Antibody substitutions against a putative membrane protein from Pseudomonadaceae

A helical surface crowded with arginine, lysine, glutamate and aspartate poses an awkward chemical problem. Water already solvates these groups well, so a binder that covers them has to pay for displacing it with hydrogen bonds, salt bridges or close packing. The target here, a putative membrane protein from Pseudomonadaceae, presents such a surface to an antibody Fv. All structures are modeled, and each effect on binding is a prediction drawn from them, not a measurement.

The target sequence is: MIRLRNLTYGLLAVGAVTALYRKYADTSQTAPVRFIDAAMLQGLAEIEAARLALERTGNDKVKEFARQMIEDHTAINRELEQLGNSRGYPVAGADSLAPKARDTLLNLRSVQSFDQAYAEHQITAHRKAIDLYRRGTRLDDFDISNFARATQSKMEHHLAMTEQLADELSAGMAPATAADAAATAEVDSGLSSGSPQQNRGDAANPHH

The starting heavy-chain and light-chain sequences are: VH: QITLKESGPTLVKPTQTLTLTCTVSGFSLTRYYVHWIRQPPGKALEWLGVIYGGILTSYNAAFMSRLTITKDNSKNQVVLTMNNMDPVDTATYYCARQDYGYSAFDYWGQGTLVTVSS VL: DIQMTQSPSSLSASVGDRVTITCKASQDLFGEVAWYQQKPGKAPKLLIYDDQKRFTGVPDRFSGSGYGTDFTFTISSLQPEDIATYFCQQDEDDAWTFGQGTKLEIK

Folding the sequences together gives this model.
């Protein structure tokens, strides 16, 4: 009786867990569950991109930035997992990247200008993350919406850091002064009729 | 004033490469993303792709093997190249601007009809 | 990719009528649907973004709402200049997809 009852109880417990998981899988289409899943995948993609940066870059500022991204997105993903688990939302294991994230990592691995491409990816990824967390602030779940609001602010801070990194990388690669532009013009002076780069074309876009 | 304008050929033959240029004004390509979207006659809009900062792109999987998008921030231009054109690619091609804070296209070019036929 | 199925495909109504157009997503969305107006031979114009926000200069008679898989666009009092085709759009996970459109005509 006890052994059969324990076996039957074990089968019922497995069946009950499976049925409960199927119920959560049926609700996995709801906005709070989709938000947590999207945010977890975004964080995993950023961690993997930063790991690739640590392998590929020789620039200490890019390394420092990448380490910060690993630390911050790891912490964010732990909070997302706790929020999902505490609400009985099934948090799927992040055992694989989204197909688009995988494609992005392949592109980053093969580019010639890795540091620039990584900074560009970080700008794009954090703009998308800000939008994702802004949408999260609209959820009817108070703790998730509060977490989304706080994390949106952190993503805005990351974007500012990335924009500064991108500017520093550009300054290291391109002529930074009129003297540099003049030296470039002298190199190109085979047919140059004094066509200098004084016109930066920075029509400072008044939309800022 | 924010404007986008598509330019390029209106007639191409099957197997040829299409090149379209979107020229923008009134905003910076460093602050906004420009996407390419097409509309076959009488049919739904189809998103083609986007270039972000100048290196990285995202393409619709159905077209990614034939599609290249580039940009030149100093010329205010975003360029679509689409290889191996087929009559089913006959469509009006649009460029459209995304404000990165929102998942919508707030300003569109007038569009250009590209006909693919022998 | 998430499919957006729009209904009805065409609609005829009188000036002053309330008009409702729906889009159904193939998966539950957690927010951001946009709506566009397209007149014959013209580019789409953004009307509604972020489910319910009106774009700059869009009249108050246009509104949007929705949750989950069901999203609704409403013209509260139809005007003669509203003859157009209307499209919904979503961008979950950078997969930009559009509804097939609703052609709106006035009696």
């Amino acid at each position: 009786m006890i052994r059969l009852r324990n076996l039957t109880y074990g089968l019922l417990a497995v069946g009950a867990v499976t049925a409960l998981y199927r119920k959560y899988a049926d609700t996995s289409q709801t906005a709070p569950v989709r938000f947590i899943d999207a945010a977890m995948l975004q964080g995993l993609a950023e961690i993997e991109a930063a790991r690739l940066a640590l392998e590929r870059t020789g620039n200490d500022k890019v390394k420092e930035f990448a380490r910060q991204m690993i630390e911050d997105h790891t912490a964010i993903n732990r909070e997302l997992e706790q929020l999902g688990n505490s609400r009985g939302y099934p948090v799927a294991g992040a055992d694989s990247l989204a197909p688009k994230a995988r494609d992005t990592l392949l592109n980053l691995r093969s580019v010639q200008s890795f540091d620039q491409a990584y900074a560009e990816h970080q700008i794009t990824a954090h703009r998308k993350a800000i939008d994702l967390y802004r949408r999260g602030t609209r959820l009817d779940d108070f703790d998730i919406s509060n977490f989304a609001r706080a994390t949106q602010s952190k993503m805005e801070h990351h974007l500012a850091m990335t924009e500064q990194l991108a500017d520093e990388l550009s300054a290291g690669m391109a002529p930074a002064t009129a003297a540099d532009a003049a030296a470039t013009a002298e190199v190109d002076s085979g047919l140059s009729s004094g066509s200098p780069q004084q016109n930066r074309g920075d029509a400072a876009n008044p939309h800022h | 004033q924010i404007t986008l304008k598509e330019s390029g050929p209106t007639l191409v033959k099957p197997t040829q490469t299409l090149t379209l240029t979107c020229t923008v004004s009134g905003f910076s390509l460093t602050r906004y993303y420009v996407h390419w979207i097409r509309q076959p006659p009488g049919k739904a809009l189809e998103w083609l792709g986007v270039i972000y900062g100048g290196i990285l792109t995202s393409y619709n999987a159905a077209f990614m093997s034939r599609l290249t998008i580039t940009k030149d921030n100093s010329k205010n231009q975003v360029v679509l190249t689409m290889n191996n054109m087929d009559p089913v690619d006959t469509a009006t091609y649009y460029c459209a601007r995304q404000d990165y804070g929102y998942s919508a296209f707030d300003y569109w070019g007038q569009g250009t009809l590209v006909t693919v036929s022998s | 990719d998430i499919q957006m199925t729009q209904s009805p495909s065409s609609l005829s109504a009188s000036v002053g009528d309330r008009v409702t157009i729906t889009c159904k997503a193939s998966q539950d969305l957690f927010g951001e649907v946009a709506w566009y107006q397209q007149k014959p031979g013209k580019a789409p114009k953004l009307l509604i973004y972020d489910d319910q926000k009106r774009f700059t200069g869009v009249p108050d008679r246009f509104s949007g709402s929705g949750y989950g898989t069901d999203f609704t666009f409403t013209i509260s009092s139809l005007q003669p200049e509203d003859i157009a085709t209307y499209f919904c759009q979503q961008d979950e996970d950078d997969a930009w997809t559009f509804g097939q459109g609703t052609k709106l005509e006035i009696k």

Numbering runs sequentially along each chain and follows no antibody scheme. Each step is compared with the parent sequence, meaning the best design up to that point.

Does pairing heavy-chain Tyr33Val with light-chain Phe30Leu compromise binding? Yes, predicted binding falls sharply, and the parent sequence stays. The tyrosine hydrogen-bonds to target Thr124 and Arg127, while the phenylalanine lies against target Arg34, Phe35, Leu132 and Arg135. The variant cannot be placed reliably, so its contacts are unknown. Losing both rings plausibly costs packing, but the blame cannot be divided between them.

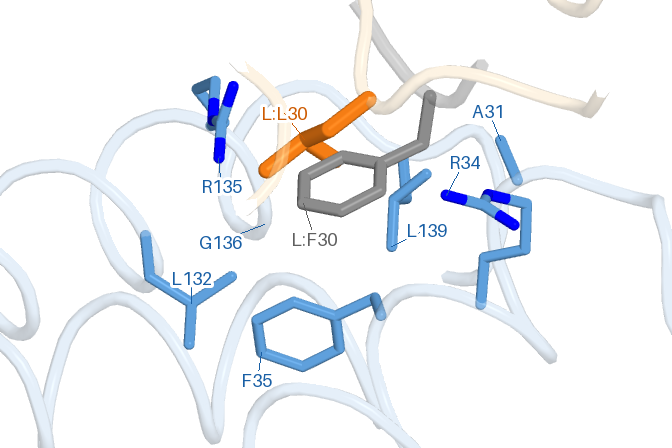
Light-chain Phe30Leu is overlaid on the parent pose, with the old side chain gray, the new one orange and target residues, including Arg34, Phe35 and Arg135, blue. These views use one predicted model apiece and draw its polar contacts as dashes; only those that persist from model to model count as bonds in the text.

Which direction does binding move with heavy-chain Arg31Lys? Upward, in the prediction, and the variant becomes the parent sequence. The arginine in CDR-H1 sits close to target Arg127, whereas the lysine has no lasting contact with the target. Both are positive, so the benefit may come from moving the charge away from a repelling neighbor. The pose also shifts, giving light-chain Phe30 a backbone hydrogen bond with target Arg135.

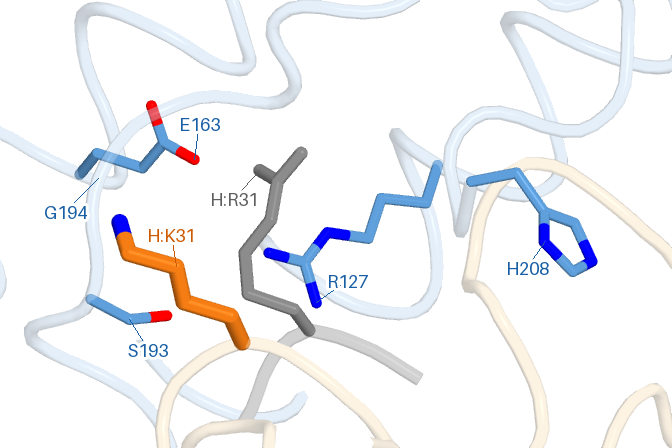
Heavy-chain Arg31Lys is shown with target Arg127 and Glu163.

What is the likely effect of heavy-chain Tyr33Leu with light-chain Tyr49Trp? A loss in binding is predicted, and neither is kept. Leucine has no hydroxyl to maintain the tyrosine's hydrogen bonds to target Thr124 and Arg127, and the antibody docks differently. Light-chain position 49, in the framework, makes no stable target contact with either ring. The missing bonds are a reasonable explanation, although the larger tryptophan could act indirectly.

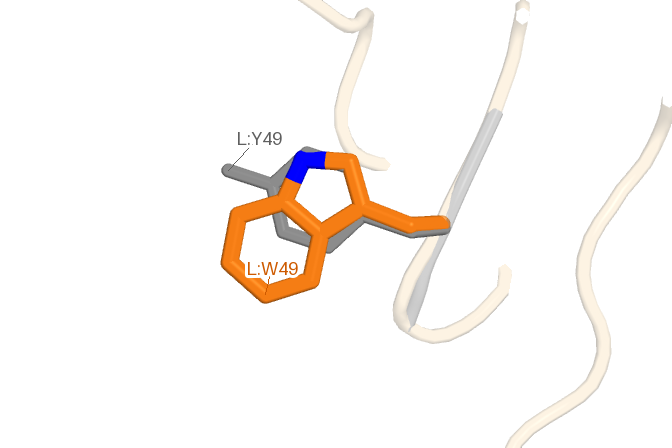
Light-chain Tyr49Trp is shown with the parent overlaid on the new pose and no target residue near enough to draw.

Is the variant with heavy-chain Tyr100Leu and light-chain Gln52Tyr predicted to strengthen or weaken binding? It is predicted to weaken it greatly and is dropped. In CDR-H3, leucine still rests against target Arg127, but the backbone hydrogen bond with target Arg200 disappears. In CDR-L2, glutamine grazes target Arg138, and tyrosine finds no regular partner. These small local changes do not readily explain so large a loss, and the different docking pose may matter more.

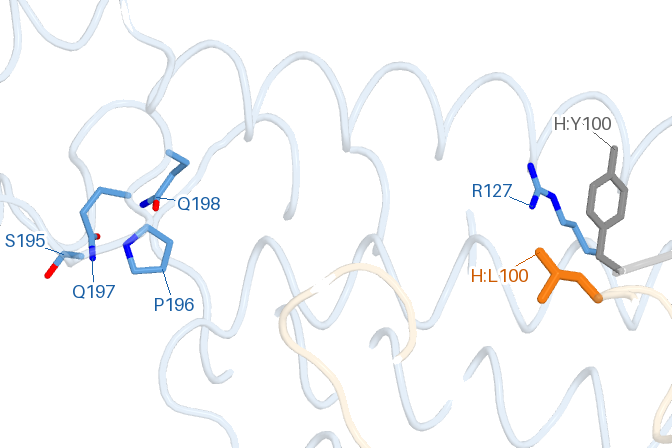
Heavy-chain Tyr100Leu is shown with target Arg127 and the stretch from Ser195 to Gln198.

Would the heavy-chain Leu56Lys variant be expected to bind less well than the parent sequence? Yes, much weaker binding is predicted, so leucine stays. This CDR-H2 residue nestles among target Leu108, Ala117, Glu120 and His121 and makes a backbone hydrogen bond to that glutamate. Lysine might seem a natural partner for the acid, yet the variant yields no trustworthy pose. The position probably calls for nonpolar packing, where burying a charge would be costly.

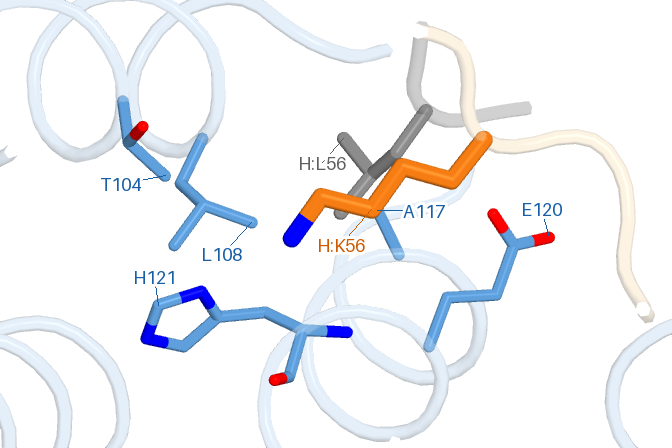
Heavy-chain Leu56Lys is overlaid on the parent pose beside target Leu108, Ala117, Glu120 and His121.

Does light-chain Gly31Glu compromise binding relative to the parent sequence? Yes, computed binding is weaker, and the substitution is not adopted. The CDR-L1 glycine forms a backbone hydrogen bond with target Arg135, which the glutamate only brushes. As the pose shifts, light-chain Phe30 leaves target Phe35 and Leu132 and meets target Asp37, while light-chain Asp50 approaches the like charge of target Asp131. In this setting, the added side chain seems to disturb its neighbors without earning a salt bridge.

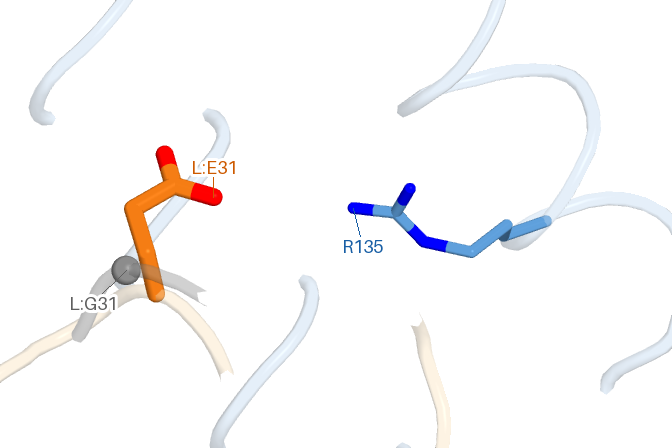
Light-chain Gly31Glu is shown with target Arg135, with the parent overlaid on the new pose.

Which way does binding move with heavy-chain Gly53Arg and light-chain Glu32Pro? Downward, by prediction, leaving the parent sequence unchanged. In a different pose, the CDR-H2 arginine trades glycine's backbone hydrogen bond to target Glu120 for salt bridges with target Glu120 and Asp167. The CDR-L1 proline lies against target Asp131, removing both a repulsion there and a salt bridge with target Arg134. New ion pairs do not ensure a gain, though this pair alone cannot show which substitution is responsible.

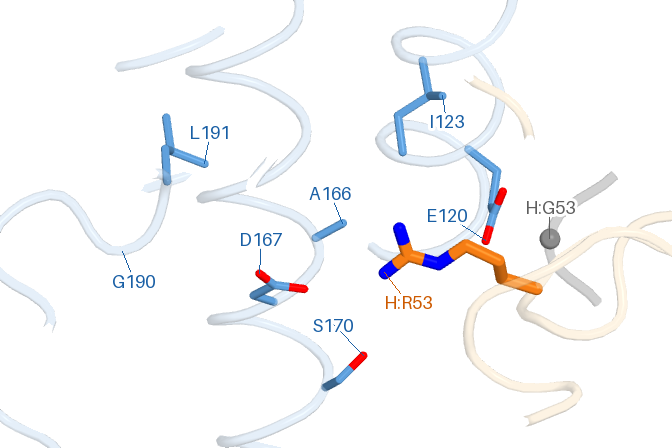
Heavy-chain Gly53Arg is shown with target Glu120, Ile123 and Asp167.

What is the likely effect of heavy-chain Ile55Ser? A large loss in binding is expected, and isoleucine remains. It covers target Gln116, Ala117 and Glu120 and hydrogen-bonds through its backbone to that glutamate, which serine hardly reaches. Heavy-chain Gly53 also loses its bond to target Glu120, and heavy-chain Leu56 comes away from target Ala117. The branched hydrocarbon apparently helps seat the whole CDR-H2 tip, a job for which serine is too small or too polar.

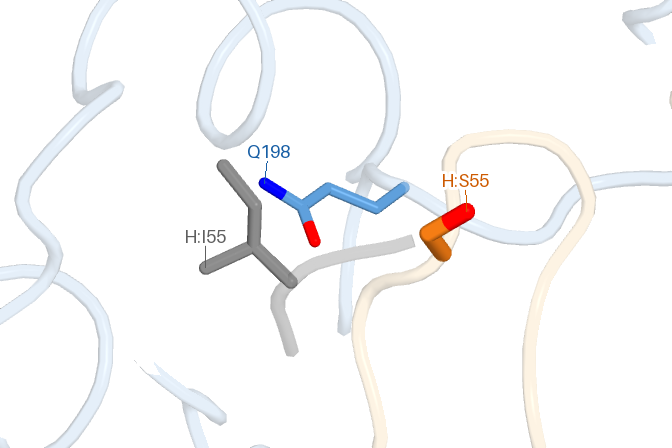
Heavy-chain Ile55Ser is shown with target Gln198, with the parent overlaid on the new pose.

Are heavy-chain Thr30Ser and light-chain Phe30Leu together predicted to strengthen or weaken binding? They are predicted to weaken it and are set aside. Serine gives up only a glancing contact with target Gly190. Leucine merely skims target Arg34 and Arg135, where phenylalanine packs against both, along with target Phe35, Leu132 and Gly136. Light-chain Glu32 gains a salt bridge with target Arg135 as light-chain Asp51 loses one. Thinner CDR-L1 packing is a plausible cause, but it is not tested separately.

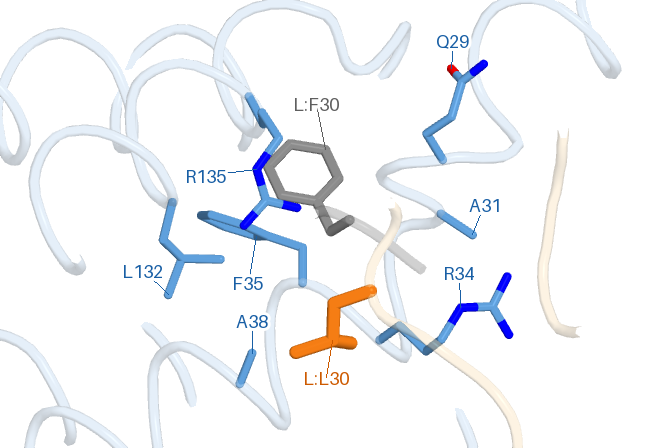
Light-chain Phe30Leu is shown with target Arg34, Phe35, Leu132 and Arg135.

Would weaker binding be expected from heavy-chain Gly53Arg alone? Yes, far weaker binding is predicted, so glycine stays. Arginine reaches target Ile123 and pairs with target Asp167, and the shifted loop gains hydrogen bonds to target Asn107. However, target Glu120 loses both the glycine's backbone bond and its packing with heavy-chain Ile55. Both arginine variants lack that bond, suggesting that glycine lets the loop fit around the carboxylate. The earlier, milder loss also implies that light-chain Glu32Pro helps, at least alongside this arginine.

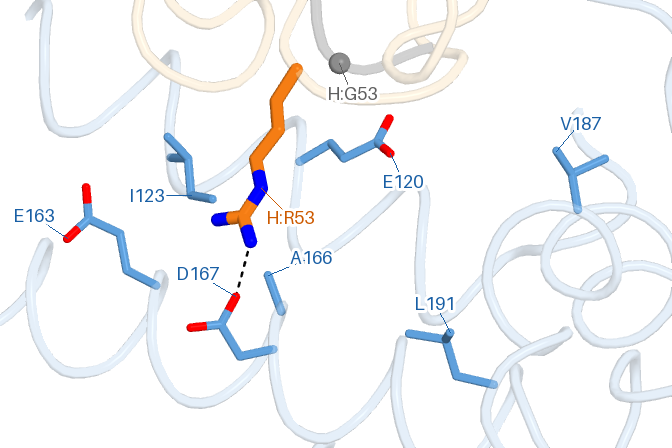
Heavy-chain Gly53Arg is shown with target Glu120, Ile123, Glu163 and Asp167.

Does combining light-chain Glu32Pro and Ala95Ser compromise binding? No, it is a predicted improvement, and both enter the parent sequence. Proline keeps the packing against target Arg135 and removes a negative charge beside target Asp131. That relief, perhaps with a stiffer loop, may outweigh the lost salt bridge to target Arg134 and the polar contacts lost elsewhere with target Arg135. In CDR-L3, alanine grazes target Lys100 and serine has no settled contact, so its share is uncertain.

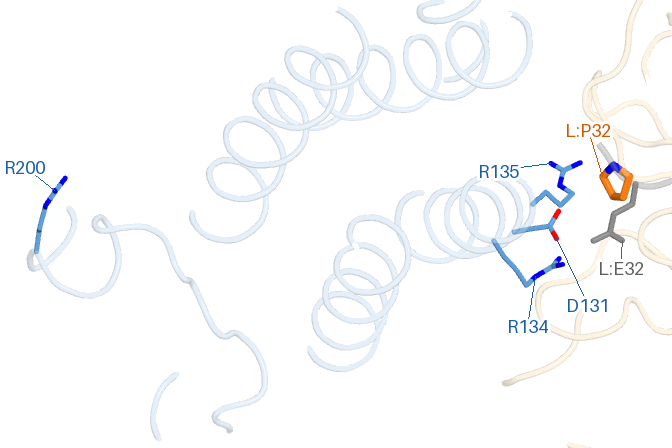
Light-chain Glu32Pro is shown with target Asp131, Arg134 and Arg135.

Which direction does binding move with light-chain Asp91Trp? Nowhere much; predicted binding stays about flat, and aspartate is retained. This CDR-L3 residue forms a salt bridge with target Lys128, whereas tryptophan leans against the same lysine. With the shift in pose, light-chain Asp51 recovers a salt bridge to target Arg135. The exchanges appear roughly to cancel.

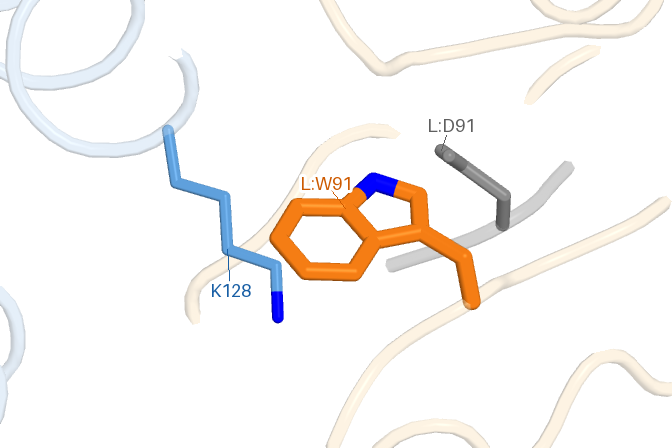
Light-chain Asp91Trp is shown with target Lys128.

What is the likely effect of light-chain Phe30Leu with Pro32Glu in the same loop? A steep loss is predicted, and the parent sequence stands. Leucine contacts target Ala31, Phe35 and Arg135 but lacks the ring's packing against target Arg34 and Leu132. Glutamate forms salt bridges with target Arg134 and Arg135, yet brings negative charge back beside target Asp131. Renewed repulsion and altered packing may both contribute.

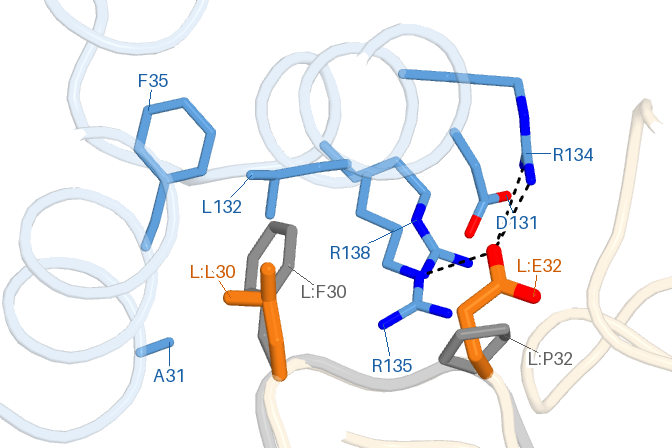
Light-chain Phe30Leu and Pro32Glu are shown with target Phe35, Asp131, Arg134 and Arg135, with the parent overlaid on the new pose.

Is the variant with heavy-chain Tyr102Arg and light-chain Phe30Leu predicted to strengthen or weaken binding? It is predicted to strengthen it, and both are carried forward. The leucine now settles against target Arg34, Asp37 and Ala38, away from much of the patch that phenylalanine covers. It and light-chain Leu29 make backbone hydrogen bonds with target Arg34, and light-chain Asp28 pairs with target Arg22. The CDR-H3 arginine, like the tyrosine, only grazes target Asp131, although its charge is complementary. Since the other variants with this leucine lose ground, its value probably depends on its companions and the pose; neither substitution earns sole credit.

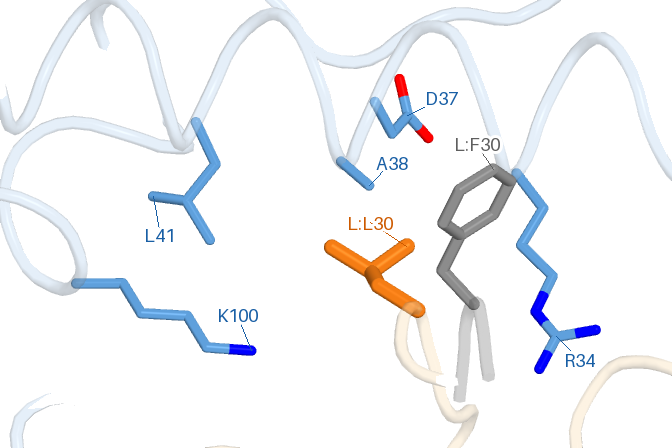
Light-chain Phe30Leu is shown with target Arg34, Asp37, Ala38 and Leu41, with the parent overlaid on the new pose.

Would light-chain Gly31Glu be expected to weaken binding in this parent sequence? No, better binding is predicted, and the substitution is kept. Glutamate preserves glycine's backbone hydrogen bond, now with target Arg34, and adds a salt bridge to target Lys128. Light-chain Asp91 also pairs with that lysine, while the bridge to target Arg22 is lost. The contrast with the earlier Gly31Glu step suggests that the repositioned CDR-L1 now puts a positive partner within reach.

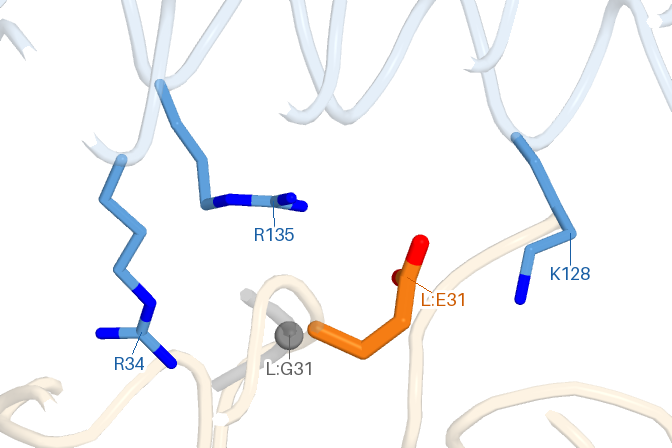
Light-chain Gly31Glu is shown with target Arg34, Lys128 and Arg135.

Does light-chain Asp91Glu compromise binding? No, predicted binding about matches the parent sequence, which stays as it is. The longer acid keeps the salt bridge with target Lys128, while light-chain Glu31 switches from that lysine to target Arg135. Light-chain Glu92 and Asp93 give up some contact with target Lys100, and the aspartate meets target Thr104. The extra methylene seems to redistribute interactions without net benefit.

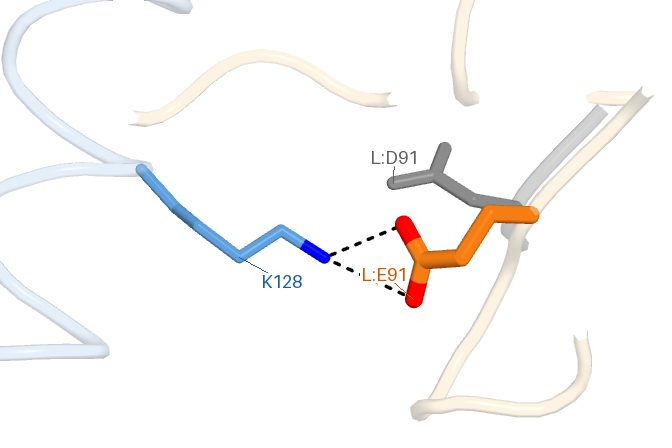
Light-chain Asp91Glu is shown with target Lys128.

The best design overall carries heavy-chain Arg31Lys and Tyr102Arg with light-chain Phe30Leu, Gly31Glu, Glu32Pro and Ala95Ser. It is predicted to bind far better than the start. Its interface is modeled with confidence, and there heavy-chain Arg102 forms a salt bridge with target Asp131, though it also lies near target Arg134.

Its sequences are: VH: QITLKESGPTLVKPTQTLTLTCTVSGFSLTKYYVHWIRQPPGKALEWLGVIYGGILTSYNAAFMSRLTITKDNSKNQVVLTMNNMDPVDTATYYCARQDYGRSAFDYWGQGTLVTVSS VL: DIQMTQSPSSLSASVGDRVTITCKASQDLLEPVAWYQQKPGKAPKLLIYDDQKRFTGVPDRFSGSGYGTDFTFTISSLQPEDIATYFCQQDEDDSWTFGQGTKLEIK

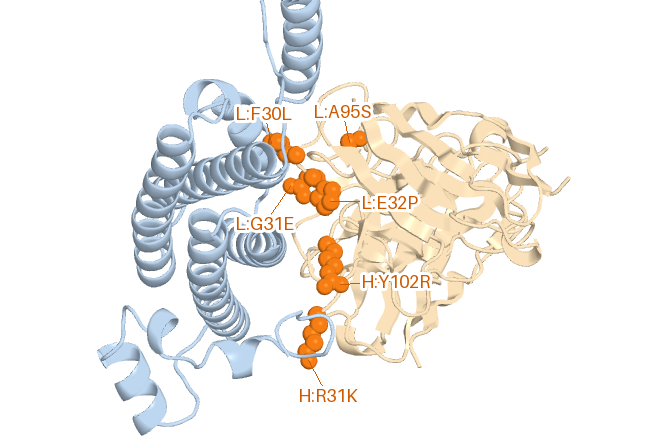
The whole final complex is shown with the target pale blue, the binder pale orange and the side chains that differ from the start as orange spheres.

Against this target, the predictions favor a CDR-H2 whose backbone hydrogen-bonds to target Glu120, with glycine at heavy-chain 53 and branched nonpolar side chains at heavy-chain 55 and 56. They also favor tyrosine at heavy-chain 33, beside target Thr124 and Arg127, and at heavy-chain 100, against that same arginine, although this evidence comes from paired substitutions. Nearby, lysine suits heavy-chain 31 better than arginine.

Around target Asp131, the favored combination is an uncharged proline at light-chain 32 and arginine at heavy-chain 102. In that setting, leucine at light-chain 30 fits against target Asp37 and Ala38, and glutamate at light-chain 31 reaches target Lys128, while light-chain 91 tolerates either acid or, in the background tested, tryptophan. The predictions argue against putting charged or small polar side chains in place of the CDR-H2 tip residues, and against adding a salt bridge at the expense of close packing or backbone hydrogen bonds.